The starting design is an 85-residue minibinder that lays two helices across a mostly helical surface of its target, a bacterial EfeM/EfeO family lipoprotein.

Target sequence: MKKLTTLLLASTLLIAACGNDDSKKDDSKTSKKDDGVKAELKQATKAYDKYTDEQLNEFLKGTEKFVKAIENNDMAQAKALYPKVRMYYERSEPVAEAFGDLDPKIDARLADMKEEKKEKEWSGYHKIEKALYEDKKIDDVTKKDAQQLLKDAKELHAKLIH

Starting binder: QDRDAVEEIIRFLVRHALKALDKAERRRNEKDDDPDLRELREIMRKQGKENIEPIKDFIIKILKELGVEDPEEYFEDLFKEIKGQ

Folding the sequences together gives this model.
């Protein structure tokens, strides 16, 4: 959201700069229209920022519960929480992708990591999903993967909130 | 020119919504013999479809504030245009 908000604010500033600050005769009508557009854009952006902040908060809270279930060897609870944690992340993902390298750490598939020859660095949702749904077990590797996910979720949240 | 900048932001959001939906659609098309994976795929597919609505609502709000005559039609036309890319 900060990057998207920055884009909108930069566009608003470009309007002011490109719109010619010389408020001469006929330009006053155009200046009023531009000022109204800037104000409405800021208002709409604020509403979207609020929405994505709420989703990011739910994402972090859900991830904390998900990771705790894994640490407690609670397969049923981990599977019950997982789709909702994914939902909140996916709602926030346009903003997360705009902000660099944390999205691959959270959301890369094994095939993506193999293509980049980084399979040993694979982390995030799909690795944990494989453990829960394909391997059907929680082991020490799964618990380390869960802790890494929580660390990355906290870092992402701190970068994107506000 | 200001409309161009706003349009670019709208297109950015539509592209990301379509990307999220495409991920959900790929999950639906995966072959799953395991009942738990089938259930997960279906939940994720439904959630992916629902996740477009907040982005659509935000875009519709912007289009209304800009004075677009038919914001719903504008959005649908843009969504189809970008989906066809």
């Amino acid at each position: 959201m900060k990057k998207l908000t920055t884009l909108l604010l930069a566009s608003t500033l470009l309007i002011a700069a490109c719109g010619n600050d010389d408020s001469k005769k006929d330009d006053s009508k155009t200046s009023k229209k531009d000022d109204g557009v800037k104000a409405e854009l800021k208002q709409a952006t604020k509403a979207y920022d609020k929405y994505t902040d709420e989703q990011l908060n739910e994402f972090l809270k859900g991830t904390e519960k998900f990771v705790k279930a894994i640490e407690n060897n609670d397969m049923a609870q981990a599977k019950a929480l997982y789709p909702k944690v994914r939902m909140y992340y996916e709602r926030s993902e346009p903003v997360a992708e705009a902000f660099g390298d944390l999205d691959p750490k959270i959301d890369a598939r094994l095939a993506d990591m193999k293509e980049e020859k980084k399979e040993k660095e694979w982390s995030g949702y799909h690795k944990i999903e494989k453990a829960l749904y394909e391997d059907k077990k929680i082991d020490d590797v799964t618990k380390k993967d869960a802790q890494q996910l929580l660390k990355d979720a906290k870092e992402l949240h701190a970068k994107l909130i506000h | 020119q200001d409309r161009d900048a706003v349009e670019e932001i709208i297109r950015f959001l539509v592209r990301h919504a379509l990307k999220a939906l495409d991920k959900a659609e790929r999950r639906r098309n995966e072959k799953d013999d395991d009942p738990d994976l089938r259930e997960l795929r279906e939940i994720m597919r439904k959630q992916g479809k629902e996740n477009i609505e907040p982005i659509k609502d935000f875009i519709i709000k912007i289009l209304k504030e800009l004075g677009v005559e038919d914001p719903e039609e504008y959005f649908e036309d843009l969504f189809k245009e970008i989906k066809g890319q």

In the binder's first helix, Val6, Ile9, Phe12 and Leu13 make hydrophobic contacts, while Lys19 and Lys23 pair with acidic target residues. The second helix runs from the target's Tyr133, past its Pro83, to its Ala44. All structures and binding changes here are computed predictions for each variant, not measurements. Each mutant is compared with the parent sequence, meaning the best design so far.

With Glu30 to Lys in place, the binder is predicted to match the parent sequence. Neither side chain makes lasting contact with the target from this loop, which probably explains why reversing the charge matters little. Glu30 stays.

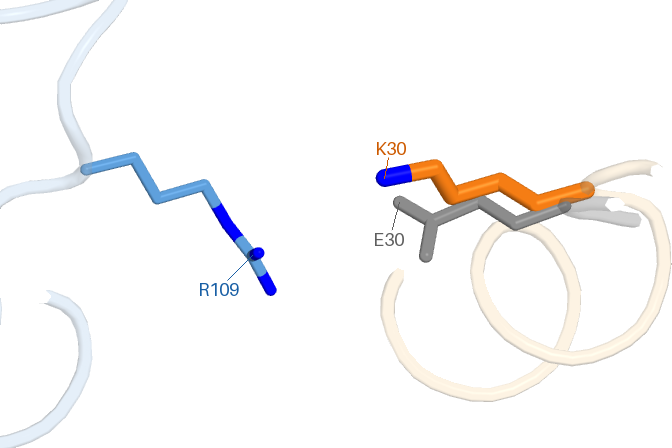
Glu30 to Lys near target Arg109, with the old side chain gray, the new one orange and target residues blue. Each close-up shows one of several predicted models, with close polar atoms joined by dashes; the text follows the consensus of the predictions, so the two can differ.

For predicted binding, Gln47 to Phe is severely detrimental. In the second helix, Gln47 donates a hydrogen bond to the backbone of target Pro83 and rests against target Met87. A phenyl ring cannot make that bond, a plausible cause, though the mutant cannot be placed reliably on the target. It is dropped.

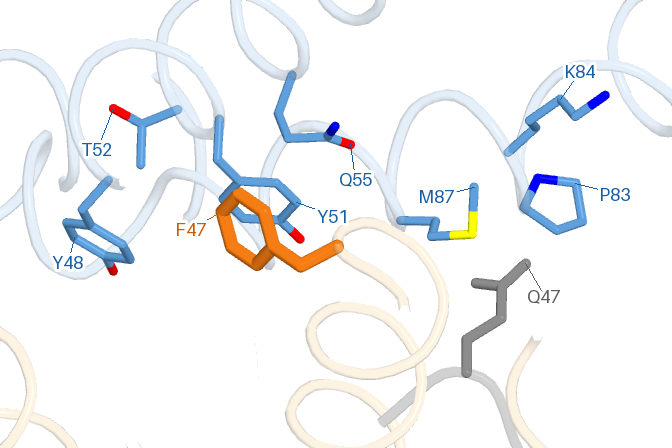
Gln47 to Phe, overlaid on the parent's pose, with target Pro83, Lys84 and Met87.

In the modelled complex, Glu65 to Asn is an affinity-neutral change. Glu65, late in the second helix, lies against the similarly charged target Glu40. Asn keeps the contact without the charge, so any repulsion there seems to cost little. Glu65 is retained.

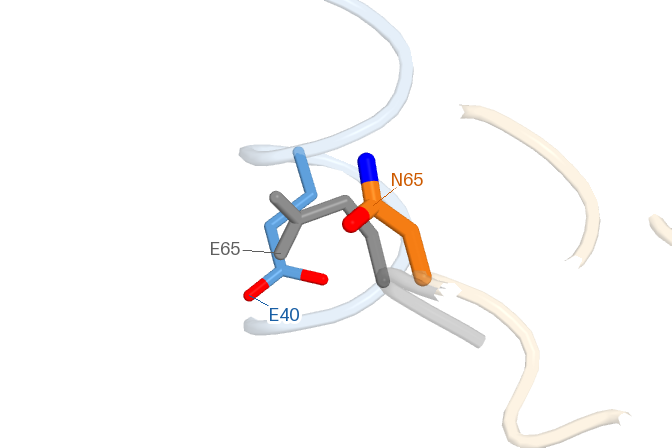
Glu65 to Asn beside target Glu40.

With Phe58 to Met, the binder is expected to perform about as well as the parent sequence. The ring sits on target Ala44 and Tyr48, whereas the flexible Met meets target Ala47, Tyr48 and Tyr51. The pose shifts and binder Ile55 also reaches target Tyr51, perhaps compensating for the lost ring. Phe58 stays.

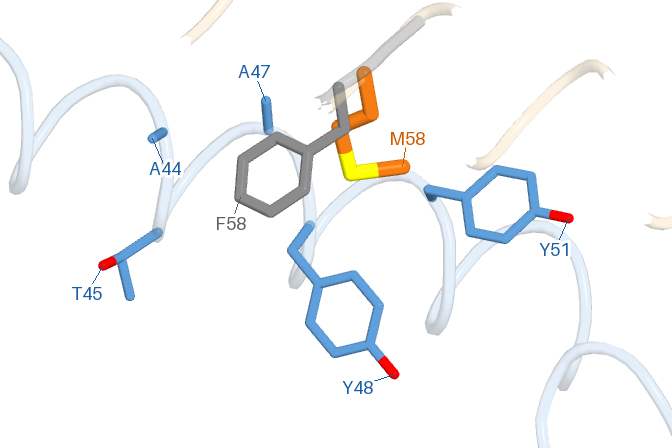
Phe58 to Met among target Ala44, Ala47, Tyr48 and Tyr51.

For computed binding, Glu30 to Arg together with Leu37 to Ala is neutral. Arg30 gains a salt bridge to target Glu134, while the short Ala37, early in the second helix, gives up most of leucine's contact with target Tyr133. The effects may cancel or may both be small, and neither substitution is kept.

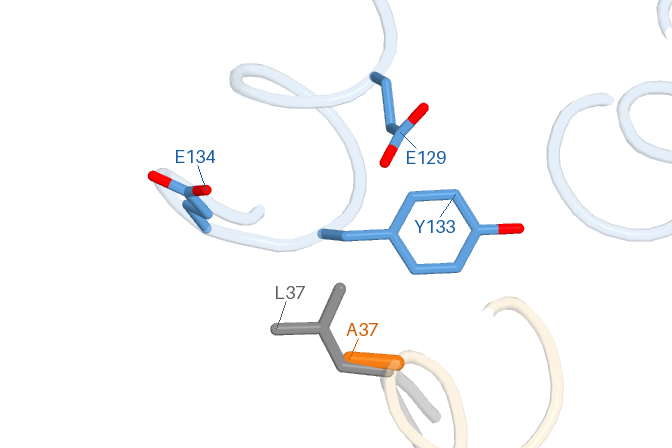
Leu37 to Ala with target Glu129, Tyr133 and Glu134.

Combining Ala5 to Ser with Asp36 to Trp sharply reduces predicted affinity, and no dependable pose emerges. Ala5, in the first helix, has no regular partner, but Asp36, in the second, pairs with target Lys79 and leans on target Tyr133. Exchanging that charge for a bulky ring is the likelier cause, though the pair does not isolate it. Both are discarded.

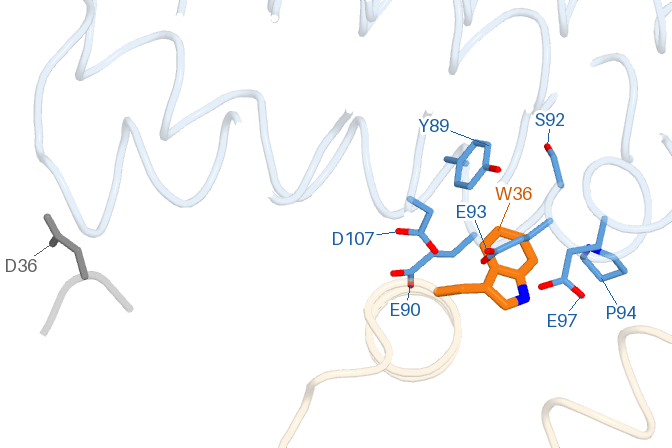
Asp36 to Trp, overlaid on the parent's pose, with target Glu90, Glu93, Pro94 and Glu97.

With Ala5 to Leu, the modelled binder is level with the parent sequence. The larger side chain still finds no stable contact. Elsewhere, binder Asp2 meets target Lys38 and binder Phe12 leaves target Leu4. Ala5 remains.

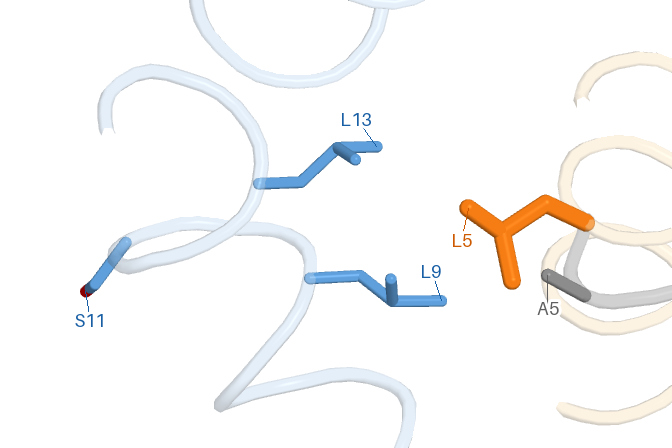
Ala5 to Leu with target Leu9, Ser11 and Leu13.

For binding to the target, Arg27 to Lys is predicted to be neutral. This first-helix position lies near target Arg86 and Arg109. Lys adds packing against the latter but still puts a positive charge beside both, and binder Phe12 again loses target Leu4. Arg27 stays.

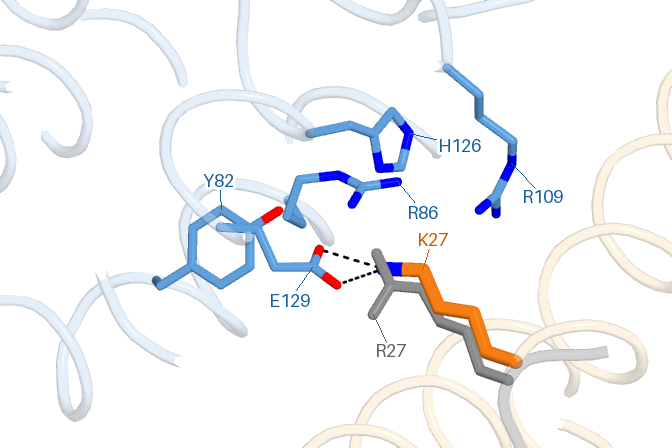
Arg27 to Lys near target Arg86 and Arg109.

The Ala5 to Thr mutant leaves computed affinity about where it was. Threonine offers a hydroxyl and a branch, but like alanine it does not consistently reach the target, and it is not adopted.

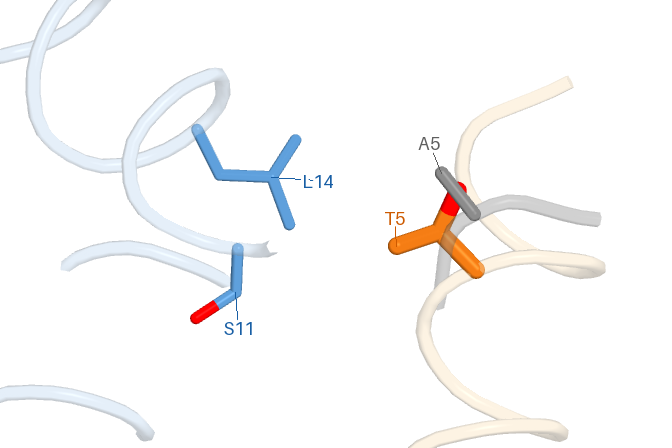
Ala5 to Thr with target Ser11 and Leu14.

With Ile9 to Phe and Lys61 to Leu in place, the binder is predicted to outperform the parent sequence. Ile9 lies against target Leu7 and Leu8, while Phe9 only grazes target Leu9 and Ala10. In the second helix, Leu61 gives target Ala44 a nonpolar partner where Lys61 had no lasting contact. Binder Val6 and Glu65 also gain target Leu13 and Leu41, respectively, while binder Phe12 loses target Leu4. Better hydrophobic packing may be responsible, but neither substitution can be credited alone. Both enter the parent sequence.

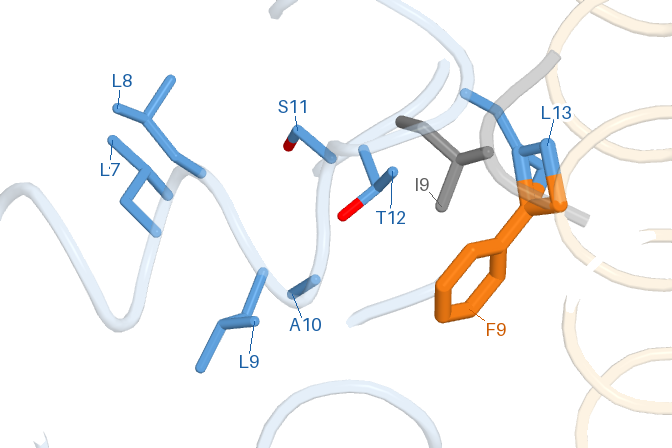
Ile9 to Phe beside the target stretch from Leu7 to Leu13.

For modelled binding, Ile62 to Phe is beneficial. In the current parent, this second-helix isoleucine touches target Leu41, whereas the ring spans target Leu41, Ala44, Thr45 and Tyr48. Its broad surface apparently covers this largely nonpolar helix face more fully. Phe62 is carried forward.

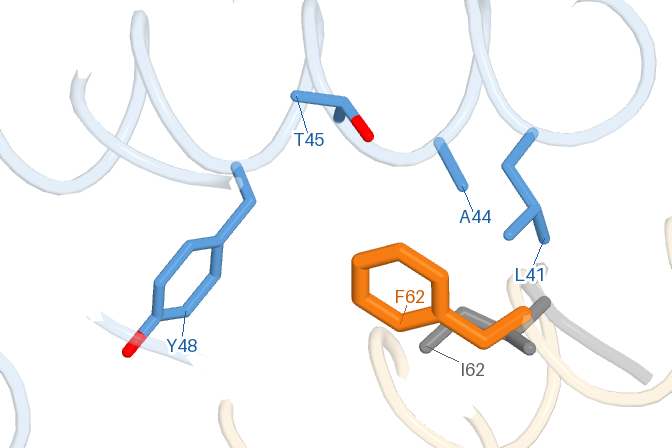
Ile62 to Phe with target Leu41, Ala44, Thr45 and Tyr48.

Gln47 to Leu is predicted to be a strongly affinity-reducing change, leaving the binder's placement uncertain. Leu is close to Gln in size but cannot hydrogen-bond to the backbone of target Pro83. Since Phe shares both that limitation and the outcome, the lost amide is a better explanation than bulk alone. Gln47 stays.

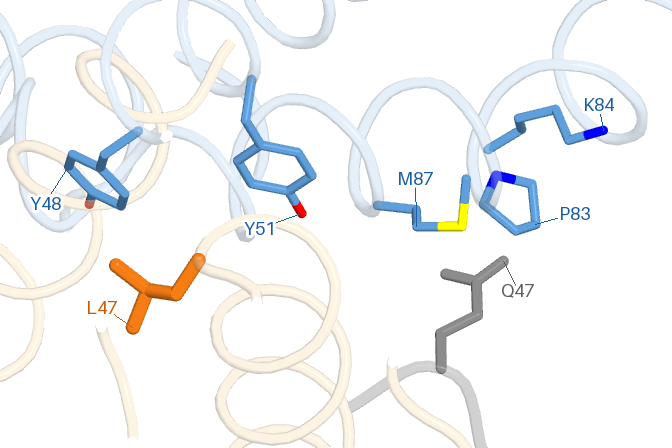
Gln47 to Leu, overlaid on the parent's pose, with target Pro83, Lys84 and Met87.

With Arg27 to Tyr, the binder is expected to match the parent sequence. Arg27 has no persistent contact in this parent, and Tyr only brushes target Arg86, Arg109 and Glu129. Hydrogen bonds appear from binder Asn51 to target Glu90 and from binder Glu65 to the backbone of target Leu41, without evident benefit. The mutant is set aside.

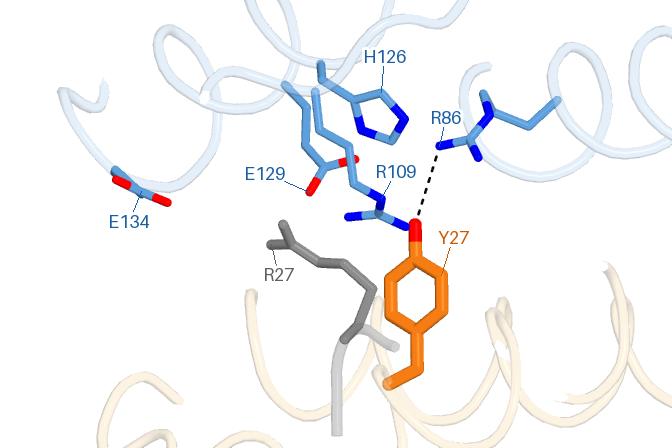
Arg27 to Tyr near target Arg86, Arg109 and Glu129.

For predicted binding, Arg27 to Leu with Phe62 to Leu is detrimental. Position 27 is unengaged before and after, while Leu62 keeps only target Ala44 from the ring's patch. The pose shifts, bringing binder Phe12 onto target Leu4, binder Leu13 onto target Tyr48, and binder Lys23 near the positive target Arg86. Reduced coverage at position 62 is the probable cause, although it is not tested alone. Neither substitution is kept.

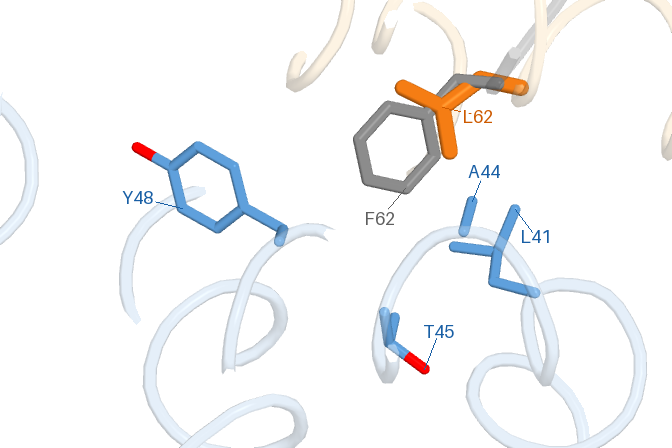
Phe62 to Leu with target Leu41, Ala44, Thr45 and Tyr48.

In the computed complex, Asn51 to Ile is an affinity-enhancing change. Midway along the second helix, Asn hydrogen-bonds to target Arg91, whereas Ile settles against target Met87 and Glu90. Binder Glu50 now touches target Met87 and makes a backbone hydrogen bond with target Arg91. Gaining nonpolar contact while a neighbour takes over the polar role seems to outweigh the costs: binder Met44 and Glu65 lose target Pro83 and Gln43, respectively, and binder Lys23 nears target Arg86. Ile51 joins the parent sequence.

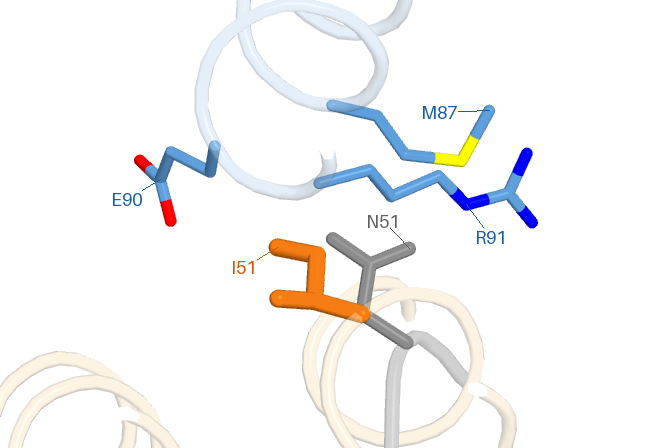
Asn51 to Ile with target Met87, Glu90 and Arg91.

With Phe12 to Tyr, the binder is predicted to surpass the parent sequence. Phe12 contacts target Leu7 and Pro94. Tyr lets go of the leucine, stays on the proline and hydrogen-bonds to its backbone, so the added hydroxyl plausibly helps anchor the first helix. Tyr12 is kept.

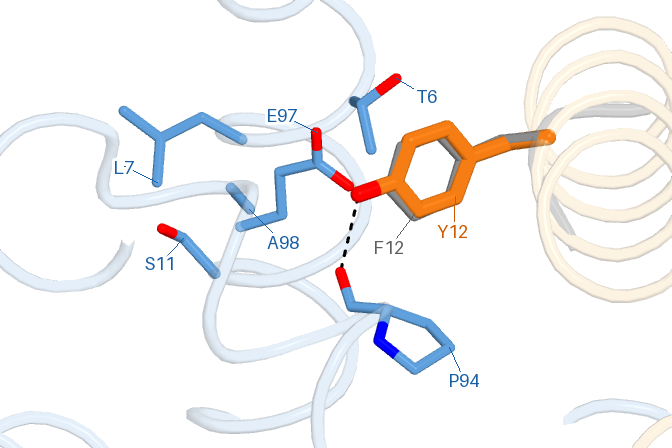
Phe12 to Tyr with target Leu7, Pro94 and Glu97.

For modelled binding, Asp36 to Glu is neutral. The longer acid preserves the salt bridge to target Lys79 and adds one to target Lys136, but no longer rests on target Tyr133. This looks like an even trade, and Asp36 stays.

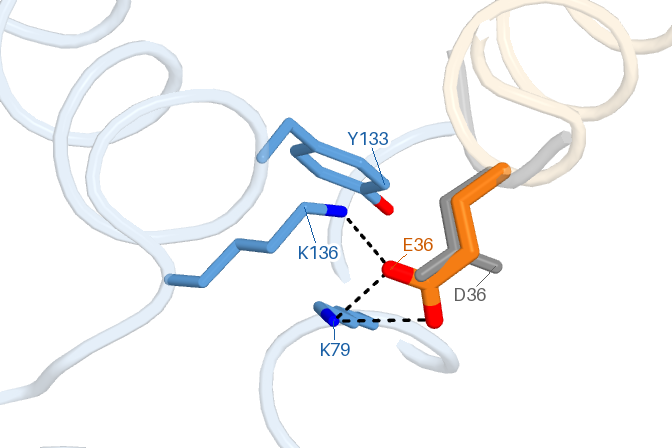
Asp36 to Glu with target Lys79, Tyr133 and Lys136.

The Ala20 to Met mutant is predicted to be affinity-neutral. From the first helix, Met reaches target Glu90 where Ala had no regular contact. Other contacts rearrange: binder Met44 regains target Pro83, for example, while binder Lys23 loses its salt bridge to target Glu93. The gains and losses may balance, and Ala20 remains.

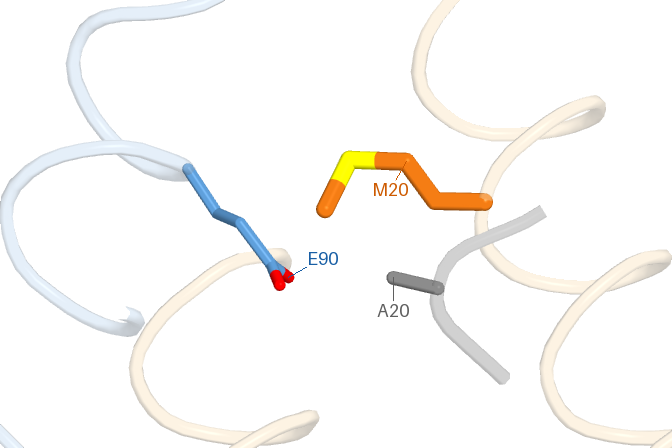
Ala20 to Met beside target Glu90.

The best design carries Ile9 to Phe, Phe12 to Tyr, Asn51 to Ile, Lys61 to Leu and Ile62 to Phe. Its interface is modelled with confidence, and it is predicted to bind far better than the starting design.

Final binder: QDRDAVEEFIRYLVRHALKALDKAERRRNEKDDDPDLRELREIMRKQGKEIIEPIKDFIILFLKELGVEDPEEYFEDLFKEIKGQ

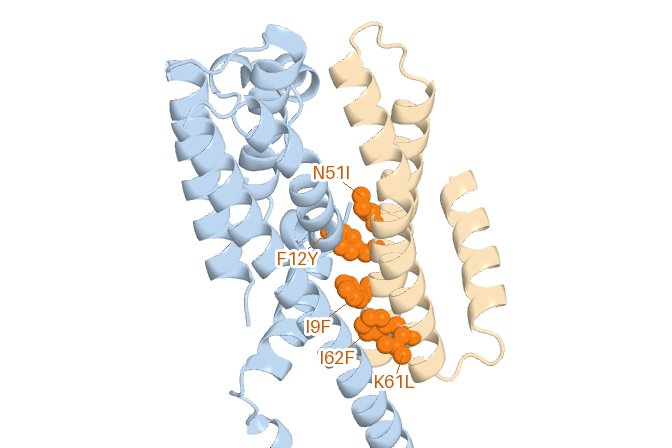
The final complex, with the target pale blue, the binder pale orange and side chains that differ from the start as orange spheres.

For this target, the predictions favor nonpolar coverage combined with hydrogen bonds to the backbone. They prefer an aromatic ring at binder position 62, across target Leu41, Ala44, Thr45 and Tyr48, and a branched hydrophobe at 51, against target Met87. Binder Phe9 and Leu61 are supported as a pair. The backbone bonds come from binder Gln47 to target Pro83 and from binder Tyr12 to target Pro94, while either Asp or Glu at binder position 36 suits target Lys79.

The predictions argue most clearly against a hydrophobic replacement for binder Gln47. On the weaker evidence of paired substitutions, they also disfavor Trp at 36 and Leu at 62. They offer little reward for changing loosely engaged binder positions such as 5, 27 and 30, or for adding a contact at the expense of an existing one.